Side-chain edits in a nanobody directed at a Cytophagales receiver domain protein

A helix-borne phenylalanine, its ring lying against the nanobody's CDR3, marked the site studied on the cyclic-phosphate processing Receiver domain-containing protein from Cytophagales. All structures and binding outcomes here were computed, and none was tested by experiment.

Target sequence: MTNYKLYIDDIRTPKTSGWVVVRSFDEFVYTIKRKGIPSEISFDHDLGWDYINNQEMKSGYDCAKWLVENDILIQNFNVHSANPVGAKNISCLLENFIRFKEKYEYA

Starting nanobody: QLQLVESGGGLVQAGGSMRLSCAASGFSSGRAMGWHRQAPGKQRELVAKINAIGTKYDDSVKGRFTISRDNTKNTVYLQMNSLKVEDTAVYYCAAISIPDPGLSPYWGQGTQVTVSS

Backbone model:
């Protein structure tokens, strides 16, 4: 549909131009439903605190999980998070999904 | 526990209609789901899939089959119209699971659809 790059971060803005910026999991999902699948995604992991429910907001990992659960393949991505565990979890999930799609056809 | 249970198959005459159901247990509602089929002596092939963005169909069924869902029941349907003898197959519901480590497809047990001439 459209050729755009998606940057998910609750606070930061990308240093380069050409990114659509979203600040939460809900915005991430809404944007993809509205604009279609982006050509590239840059992920943060930590997306802030939910003061209403006294818990962390859904994370960048939850965004990556949502892509996989919806059979949305993103081959061009990076993780700009300073959280090393979160960054590795996101990268591993999406890289594993790429390998899975190369081997299997499913829903 | 994760489970996919297909139902609704059976015998139908060519030109007829049939509706398959796939009840999903343990999977989040609204996730990507698909229908595949396997005819005797053939490889399993994708028939239709649905996710949060839309639906997709194999060309051989486009215009005749419709995939839909009821998220309140966590159930995916395949409405099959204008059935042909070549639609005869075991139909499988599929979802991706997210176990650690790695990803794997998750299949139901299948339901037989037989189209007689």
């Amino acid at each position: 549909m459209t050729n755009y790059k998606l940057y998910i971060d609750d606070i930061r803005t990308p240093k380069t131009s050409g990114w659509v910026v979203v600040r939460s999991f809900d915005e991430f999902v809404y944007t993809i439903k509205r604009k279609g699948i982006p050509s590239e995604i840059s992920f943060d992991h930590d997306l802030g605190w939910d003061y209403i429910n006294n818990q962390e907001m859904k994370s960048g990992y939850d965004c990556a999980k949502w892509l996989v659960e919806n059979d949305i393949l993103i081959q061009n991505f990076n993780v700009h998070s300073a959280n090393p565990v979160g960054a590795k979890n996101i990268s591993c999930l999406l890289e594993n999904f790429i390998r899975f799609k190369e081997k299997y056809e499913y829903a | 526990q994760l489970q996919l249970v297909e139902s609704g198959g059976g015998l139908v005459q060519a030109g007829g209609s049939m509706r398959l159901s796939c009840a999903a247990s343990g999977f989040s509602s609204g996730r990507a789901m698909g229908w595949h089929r396997q005819a005797p002596g053939k490889q399993r092939e994708l028939v239709a899939k649905i996710n949060a963005i839309g639906t997709k169909y194999d060309d051989s069924v486009k215009g005749r089959f419709t995939i839909s869902r009821d998220n309140t029941k966590n159930t995916v349907y395949l409405q099959m119209n204008s059935l042909k003898v070549e639609d005869t197959a075991v139909y499988y519901c599929a979802a991706i699971s997210i176990p650690d480590p790695g990803l794997s497809p998750y299949w139901g047990q299948g339901t037989q659809v037989t189209v007689s001439s």

Numbering ran sequentially along each chain, without an antibody scheme. At the start, CDR3 met that ring, target Phe100, while CDR1 and CDR2 hydrogen-bonded to target Glu69 and Asn70, and binder Lys49 formed a salt bridge with target Asp71. In each trial a script edited the best binder so far, called the template.

Trial 1 changed isoleucine 53 to leucine in CDR2, and proline 99 to serine, aspartate 100 to glycine and glycine 102 to leucine in CDR3. Only Ile53 had made steady contact, with target Ile32 and Ile72. Predicted affinity was higher, and this design became the template. Leu53 also reached target Lys33 and Ile37, while binder Ser28 and the Pro101 backbone gained hydrogen bonds to target Glu69 and Asn96, respectively. Leucine may have suited the largely aliphatic patch, but the edits were not separated.

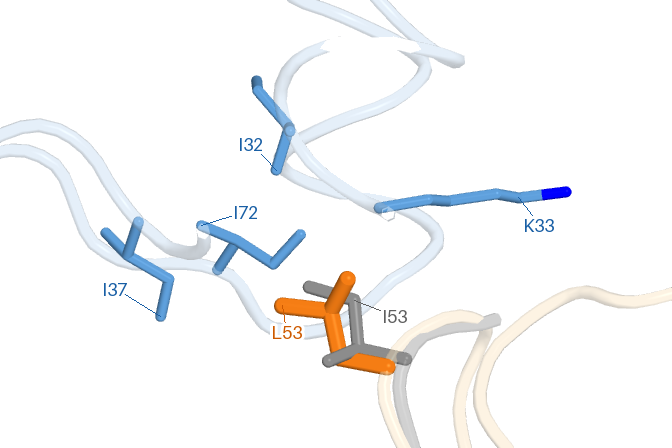
Isoleucine 53 to leucine, with the old side chain gray, the new one orange, and target Ile32, Lys33, Ile37 and Ile72 blue. Here and below, any dashes link polar atoms that lie close in one sampled model; only those that persist from model to model count as bonds in the text.

Trial 2 changed alanine 32 to asparagine in CDR1. The alanine had rested against target Asn70 and shared a backbone hydrogen bond with Glu69. The edit was predicted to destabilize the complex greatly. Asn32 kept the bond but leaned on target Glu69 instead of Asn70, suggesting little room for a larger polar group where the backbones met.

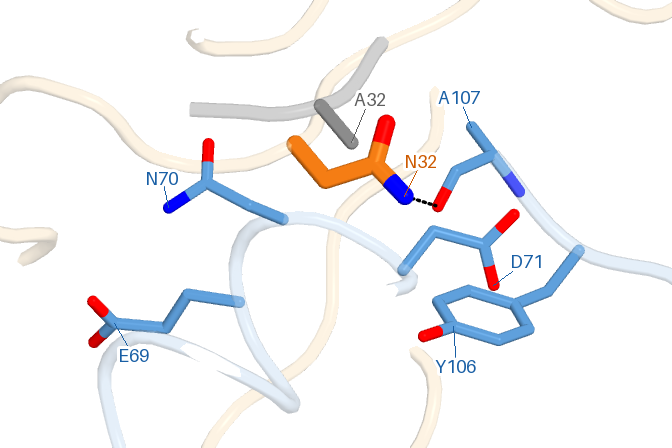
Alanine 32 to asparagine, with target Glu69, Asn70 and Asp71.

Trial 3 combined serine 28 to threonine, alanine 32 to serine and leucine 53 to isoleucine, at positions touching target Glu69, Asn70 and the aliphatic patch. A weaker binder was expected. Thr28 lost the hydrogen bond to target Glu69, whereas the other two kept their partners. No single edit could be blamed.

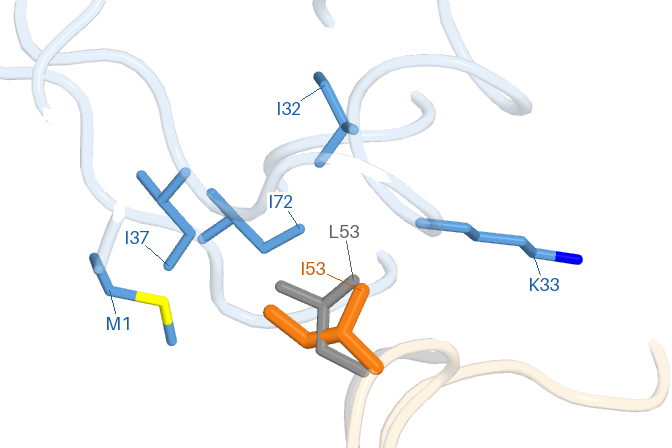
Leucine 53 to isoleucine, with target Ile32, Lys33, Ile37 and Ile72.

Trial 4 changed arginine 31 to glutamine, where CDR1 lay against target Glu69. Predicted affinity was about the same, and the template stayed. Glutamine maintained that contact, so a positive charge seemed dispensable here.

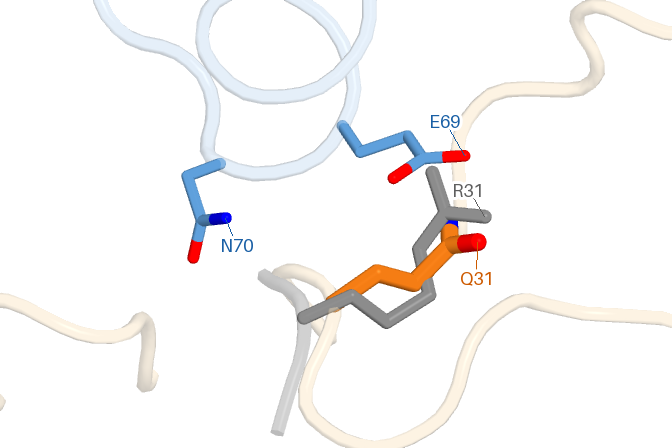
Arginine 31 to glutamine, beside target Glu69 and Asn70.

Trial 5 changed alanine 52 to isoleucine, isoleucine 98 to asparagine, serine 104 to leucine and proline 105 to methionine. The Ala52 backbone had bonded to target Asn70, Ile98 had met target Lys65 and Val68, and the other two had bordered target Phe100. By the model, binding was far less likely. Ile52 touched target Lys33, Trp66 and Asn70 without the hydrogen bond, Asn98 only grazed the surface, and Met105 lost proline's contact with target Tyr104. The losses plausibly outweighed the new packing.

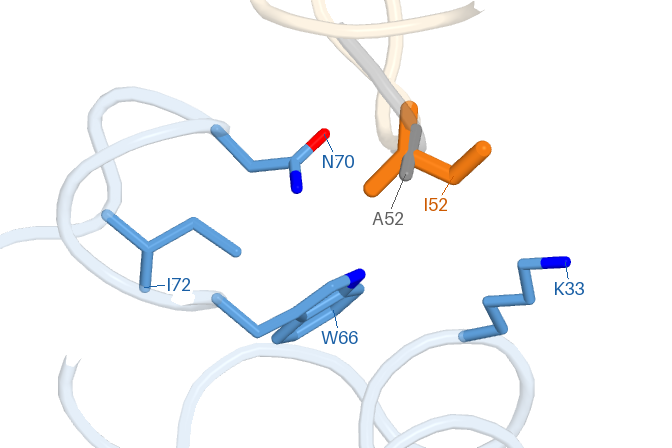
Alanine 52 to isoleucine, with target Lys33, Trp66 and Asn70.

Trial 6 changed isoleucine 96 to phenylalanine, at a CDR3 position set among target Val68, Phe97, Phe100 and Tyr106. Predicted affinity fell. Of those partners the new ring kept only Phe100, probably because a rigid aromatic group fitted this hollow less well than a compact branched one.

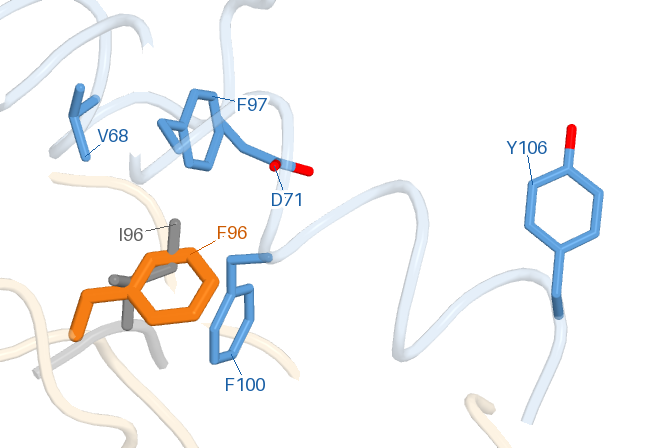
Isoleucine 96 to phenylalanine, with target Val68, Phe97, Phe100 and Tyr106.

Trial 7 altered CDR1 through glycine 30 to isoleucine, arginine 31 to threonine and alanine 32 to arginine. This stretch had run along target Glu69 and Asn70. The design was expected to be a much weaker binder. The pose shifted, and Arg32 formed salt bridges with target Asp71 and Glu105 while approaching the like-charged Lys101. The new pairings apparently did not repay the loss of CDR1's hydrogen bonds to target Glu69.

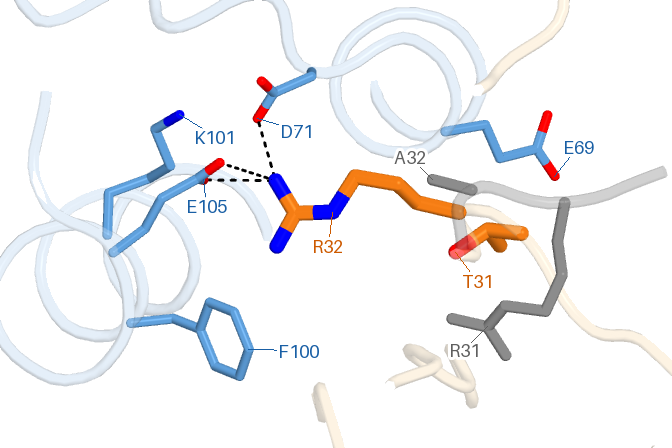
Alanine 32 to arginine and arginine 31 to threonine, with the old binder laid onto the new pose near target Glu69, Asp71, Lys101 and Glu105.

Trial 8 changed proline 101 to asparagine in CDR3, where the backbone had bonded to target Asn96. The model found binding about equally likely, and proline stayed. Asn101 kept that bond, added others to target Tyr61 and Asn89, and touched Cys92 and Leu93. The cost of stripping water from an amide may have cancelled these gains.

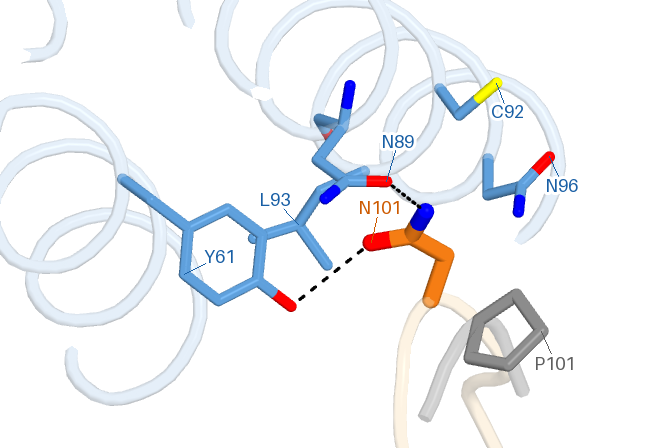
Proline 101 to asparagine, with target Tyr61, Asn89, Cys92, Leu93 and Asn96.

Trial 9 combined arginine 31 to glutamine, leucine 53 to isoleucine, isoleucine 96 to leucine and isoleucine 98 to threonine. In order, the old residues had touched target Glu69, the aliphatic patch, the Phe100 hollow, and Lys65 with Val68. Predicted affinity was lower. Ile53 retained only target Ile72, Leu96 lost target Tyr106, and Thr98 traded its packing for a hydrogen bond to target Glu69. Thinner nonpolar contact was a likely cause.

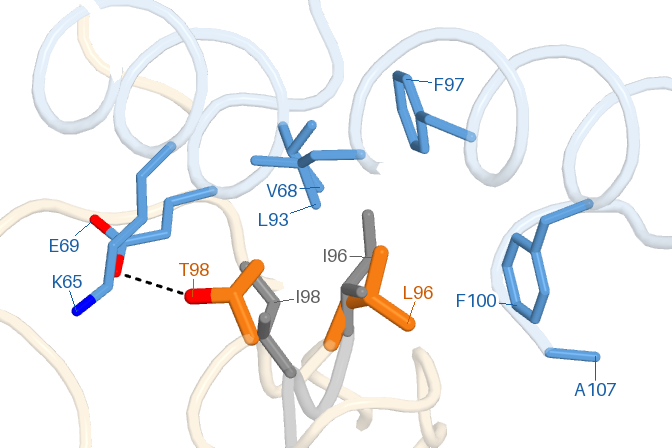
Isoleucine 96 to leucine and isoleucine 98 to threonine, with target Val68, Glu69, Phe97 and Phe100.

Trial 10 made serine 28 to threonine alone, where serine had bonded to target Glu69. Predicted stability was essentially unchanged, as was the template. This time threonine preserved the bond, suggesting that either hydroxyl could serve and that trial 3 had suffered from its other edits or their combination.

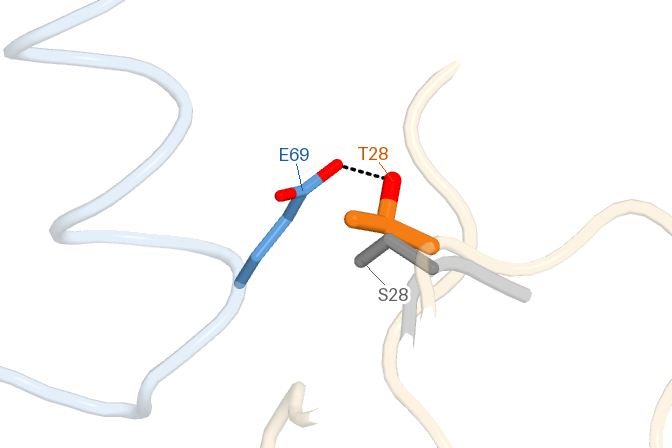
Serine 28 to threonine, beside target Glu69.

Trial 11 changed glycine 30 to leucine, leucine 53 to alanine, proline 101 to asparagine and proline 105 to leucine. These positions had respectively brushed target Asn70, covered the aliphatic patch, bonded to Asn96 and met Phe100 and Tyr104. The model judged binding much less likely. It could not place the nanobody reliably, so no contacts were available to explain the result.

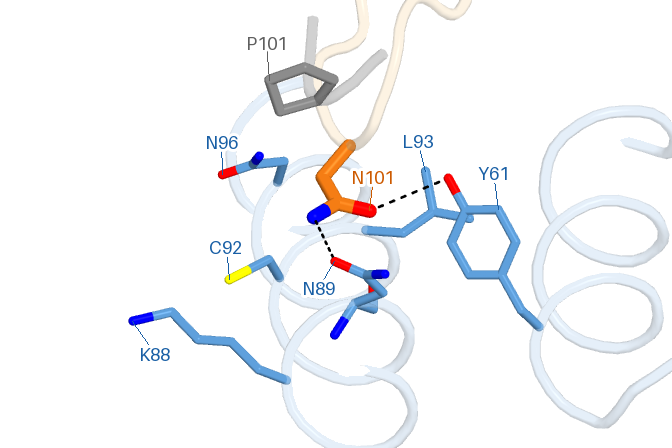
Proline 101 to asparagine, with target Tyr61, Asn89, Leu93 and Asn96.

Trial 12 changed leucine 103 to valine, where CDR3 sat against target Val68, Asn96, Phe97 and Phe100. The edit was predicted to stabilize the complex and entered the template. Valine kept all these partners, while binder Ala94 gained target Tyr106 and binder Ile96 gained target Asp71. The shorter side chain may have let the loop settle more comfortably against the helices.

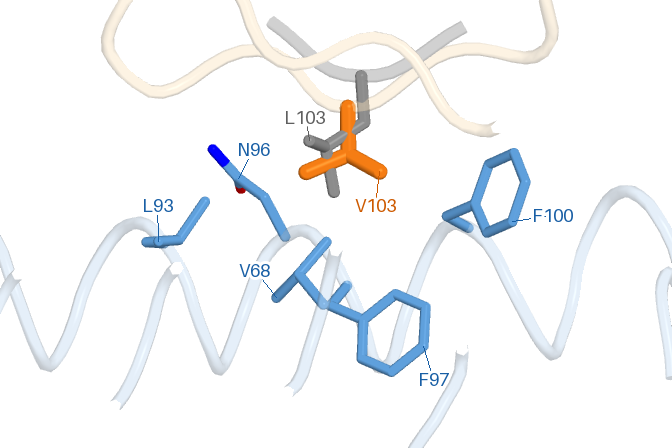
Leucine 103 to valine, with target Val68, Asn96, Phe97 and Phe100.

Trial 13 changed alanine 95 to tyrosine, isoleucine 98 to tryptophan and proline 105 to histidine. The alanine backbone had bonded to target Tyr106, the isoleucine had met Lys65 and Val68, and the proline Phe100 and Tyr104. Predicted affinity dropped sharply. Trp98 added target Glu69 and Leu93, and His105 kept its partners, but Tyr95 disengaged, and binder His36 and Ala94 lost target Tyr106. The bulky rings may have displaced neighboring parts of the interface.

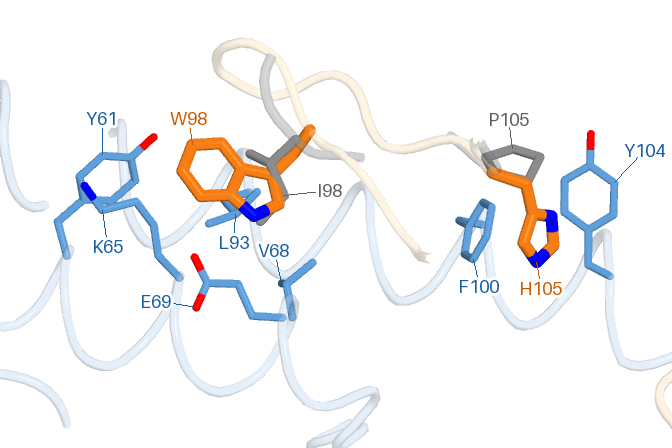
Isoleucine 98 to tryptophan and proline 105 to histidine, with target Lys65, Val68, Phe100 and Tyr104.

Trial 14 changed serine 97 to tyrosine, at a CDR3 position without lasting target contact. The binder was expected to be about as strong, and the edit was not kept. Tyrosine found no partner either, which probably explained the tolerance.

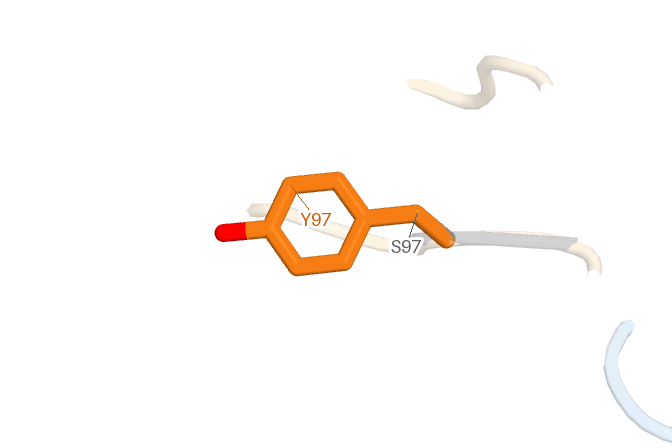
Serine 97 to tyrosine, with no target residue close enough to draw.

Trial 15 combined alanine 32 to serine, leucine 53 to isoleucine and isoleucine 98 to threonine. Their target partners had been Glu69 and Asn70, the aliphatic patch, and Lys65 and Val68. Together the edits were predicted to destabilize the complex. Ser32 held its contacts, but Ile53 lost target Lys33 and Thr98 lost target Lys65, again consistent with reduced packing.

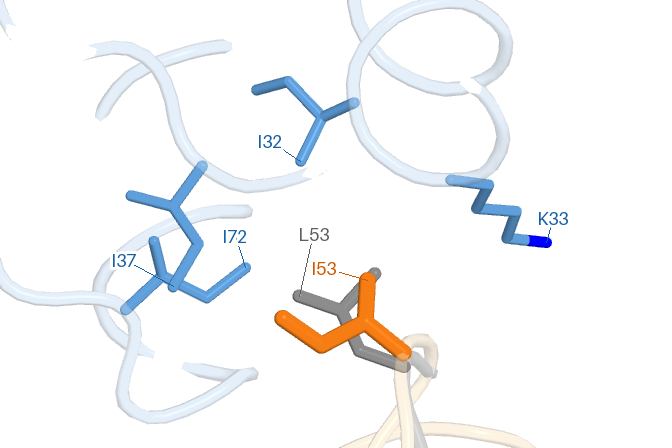
Leucine 53 to isoleucine, among target Ile32, Lys33, Ile37 and Ile72.

Trial 16 changed lysine 56 to tyrosine in CDR2, with serine 97 to tyrosine and proline 101 to valine. Only the proline had engaged the target, through its backbone bond to Asn96. The design was more likely to bind, by the model, and all three edits entered the template. Val101 kept the bond and nestled against target Asn89, Cys92 and Leu93, while neither tyrosine made steady contact. Valine's compact nonpolar packing was the most visible explanation, although it was not tested alone.

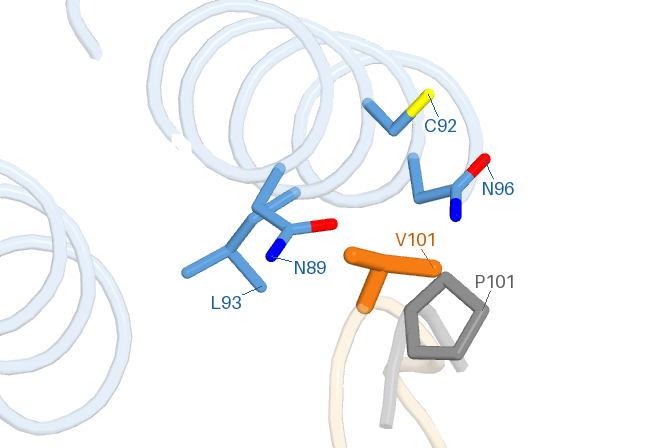
Proline 101 to valine, with target Asn89, Cys92, Leu93 and Asn96.

Trial 17 changed valine 101 to methionine, valine 103 to methionine and serine 104 to isoleucine. The valines had lined the target helix from Asn89 to Phe100, whose ring the serine had skimmed. A far weaker binder was predicted. Target Leu93 passed from binder Met101 to Met103, Ile104 made no lasting contact, and binder Ile96 lost target Asp71 and Phe97. Longer side chains may have wedged the loop out of its fit.

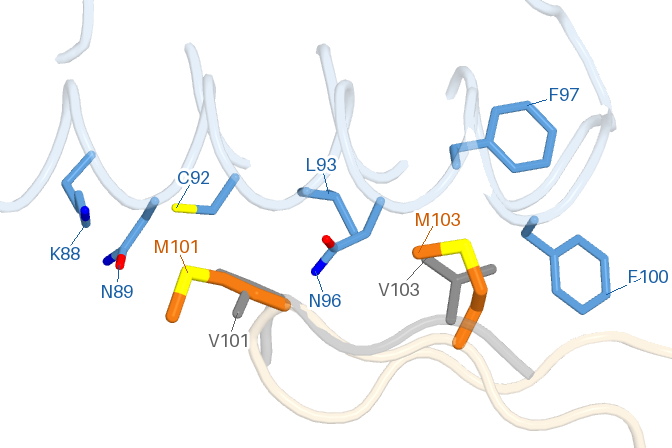
Valine 103 to methionine and valine 101 to methionine, with target Asn89, Cys92, Leu93, Phe97 and Phe100.

Trial 18 changed glycine 100 to proline, valine 101 to leucine and serine 104 to threonine. The glycine backbone had bonded to target Tyr61, the valine had met Asn89, Cys92, Leu93 and Asn96, and the serine had grazed Phe100. Computed affinity declined. Pro100 lost the bond, Leu101 retained only its backbone bond to target Asn96, and Thr104 remained marginal. Proline's restricted backbone may have reshaped the turn.

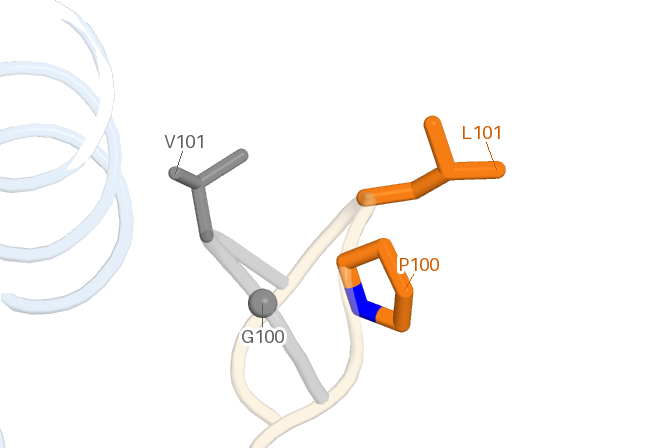
Valine 101 to leucine and glycine 100 to proline, with the old binder laid onto the new pose and no target residue close enough to draw.

Trial 19 changed isoleucine 96 to asparagine, isoleucine 98 to lysine and valine 101 to leucine. On the target, the first had touched Asp71, Phe97 and Phe100, the second Val68 and Glu69, and the third the surface around Cys92. Binding became less likely, by the model. Asn96 hydrogen-bonded to target Val68 and Asp71, Lys98 did so to target Tyr61, and Leu101 met target Tyr61, Asn89 and Leu93. Binder Gly100 lost its own bond. The new polar contacts apparently did not replace the isoleucines' hydrophobic packing.

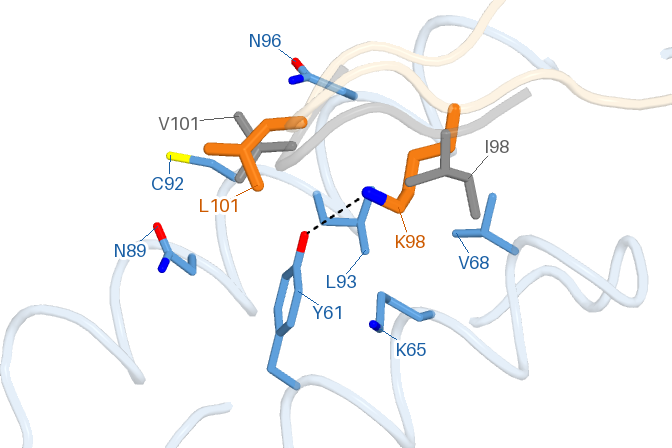
Valine 101 to leucine and isoleucine 98 to lysine, with target Tyr61, Lys65, Asn89 and Leu93.

The best design overall came from trial 16, with a confidently modelled interface and far higher predicted affinity than the start. It carried Leu53, Tyr56, Tyr97, Ser99, Gly100, Val101, Leu102 and Val103.

Final nanobody: QLQLVESGGGLVQAGGSMRLSCAASGFSSGRAMGWHRQAPGKQRELVAKINALGTYYDDSVKGRFTISRDNTKNTVYLQMNSLKVEDTAVYYCAAIYISGVLVSPYWGQGTQVTVSS

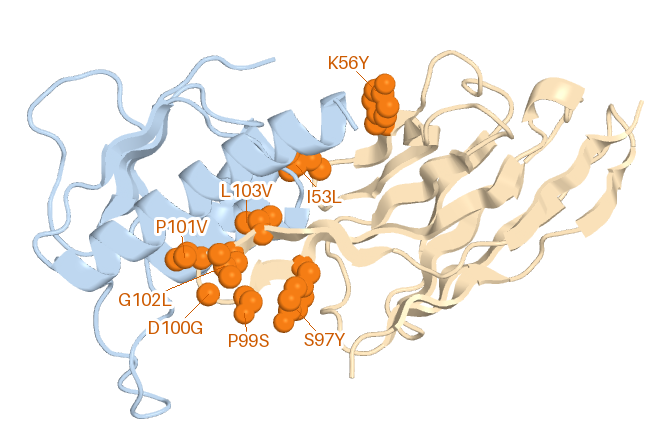
The final complex, with the target pale blue, the binder pale orange and side chains that differ from the start as orange spheres.

The predictions favored compact aliphatic side chains in CDR3: Ile96 and Val103 against target Phe97 and Phe100, Ile98 against target Val68, and Val101 beside target Cys92 and Leu93. They also favored Leu53 on the aliphatic patch and Gly100 near target Tyr61. Of these preferences, only those at binder positions 96 and 103 rested on single edits. The favored polar edge had small alanines at binder positions 32 and 52, whose backbones bonded to target Glu69 and Asn70, with the unedited binder Asn51 and Lys49 holding target Asn70 and Asp71.

Binder positions 28, 31 and 97 tolerated the single edits tried. The predictions disfavored enlarging binder Ala32 or placing phenylalanine at 96, as well as designs with polar or bulky replacements for Ile98 or longer chains in place of the CDR3 valines. Added hydrogen bonds and salt bridges brought no predicted gain when they came at the expense of close packing or existing backbone bonds.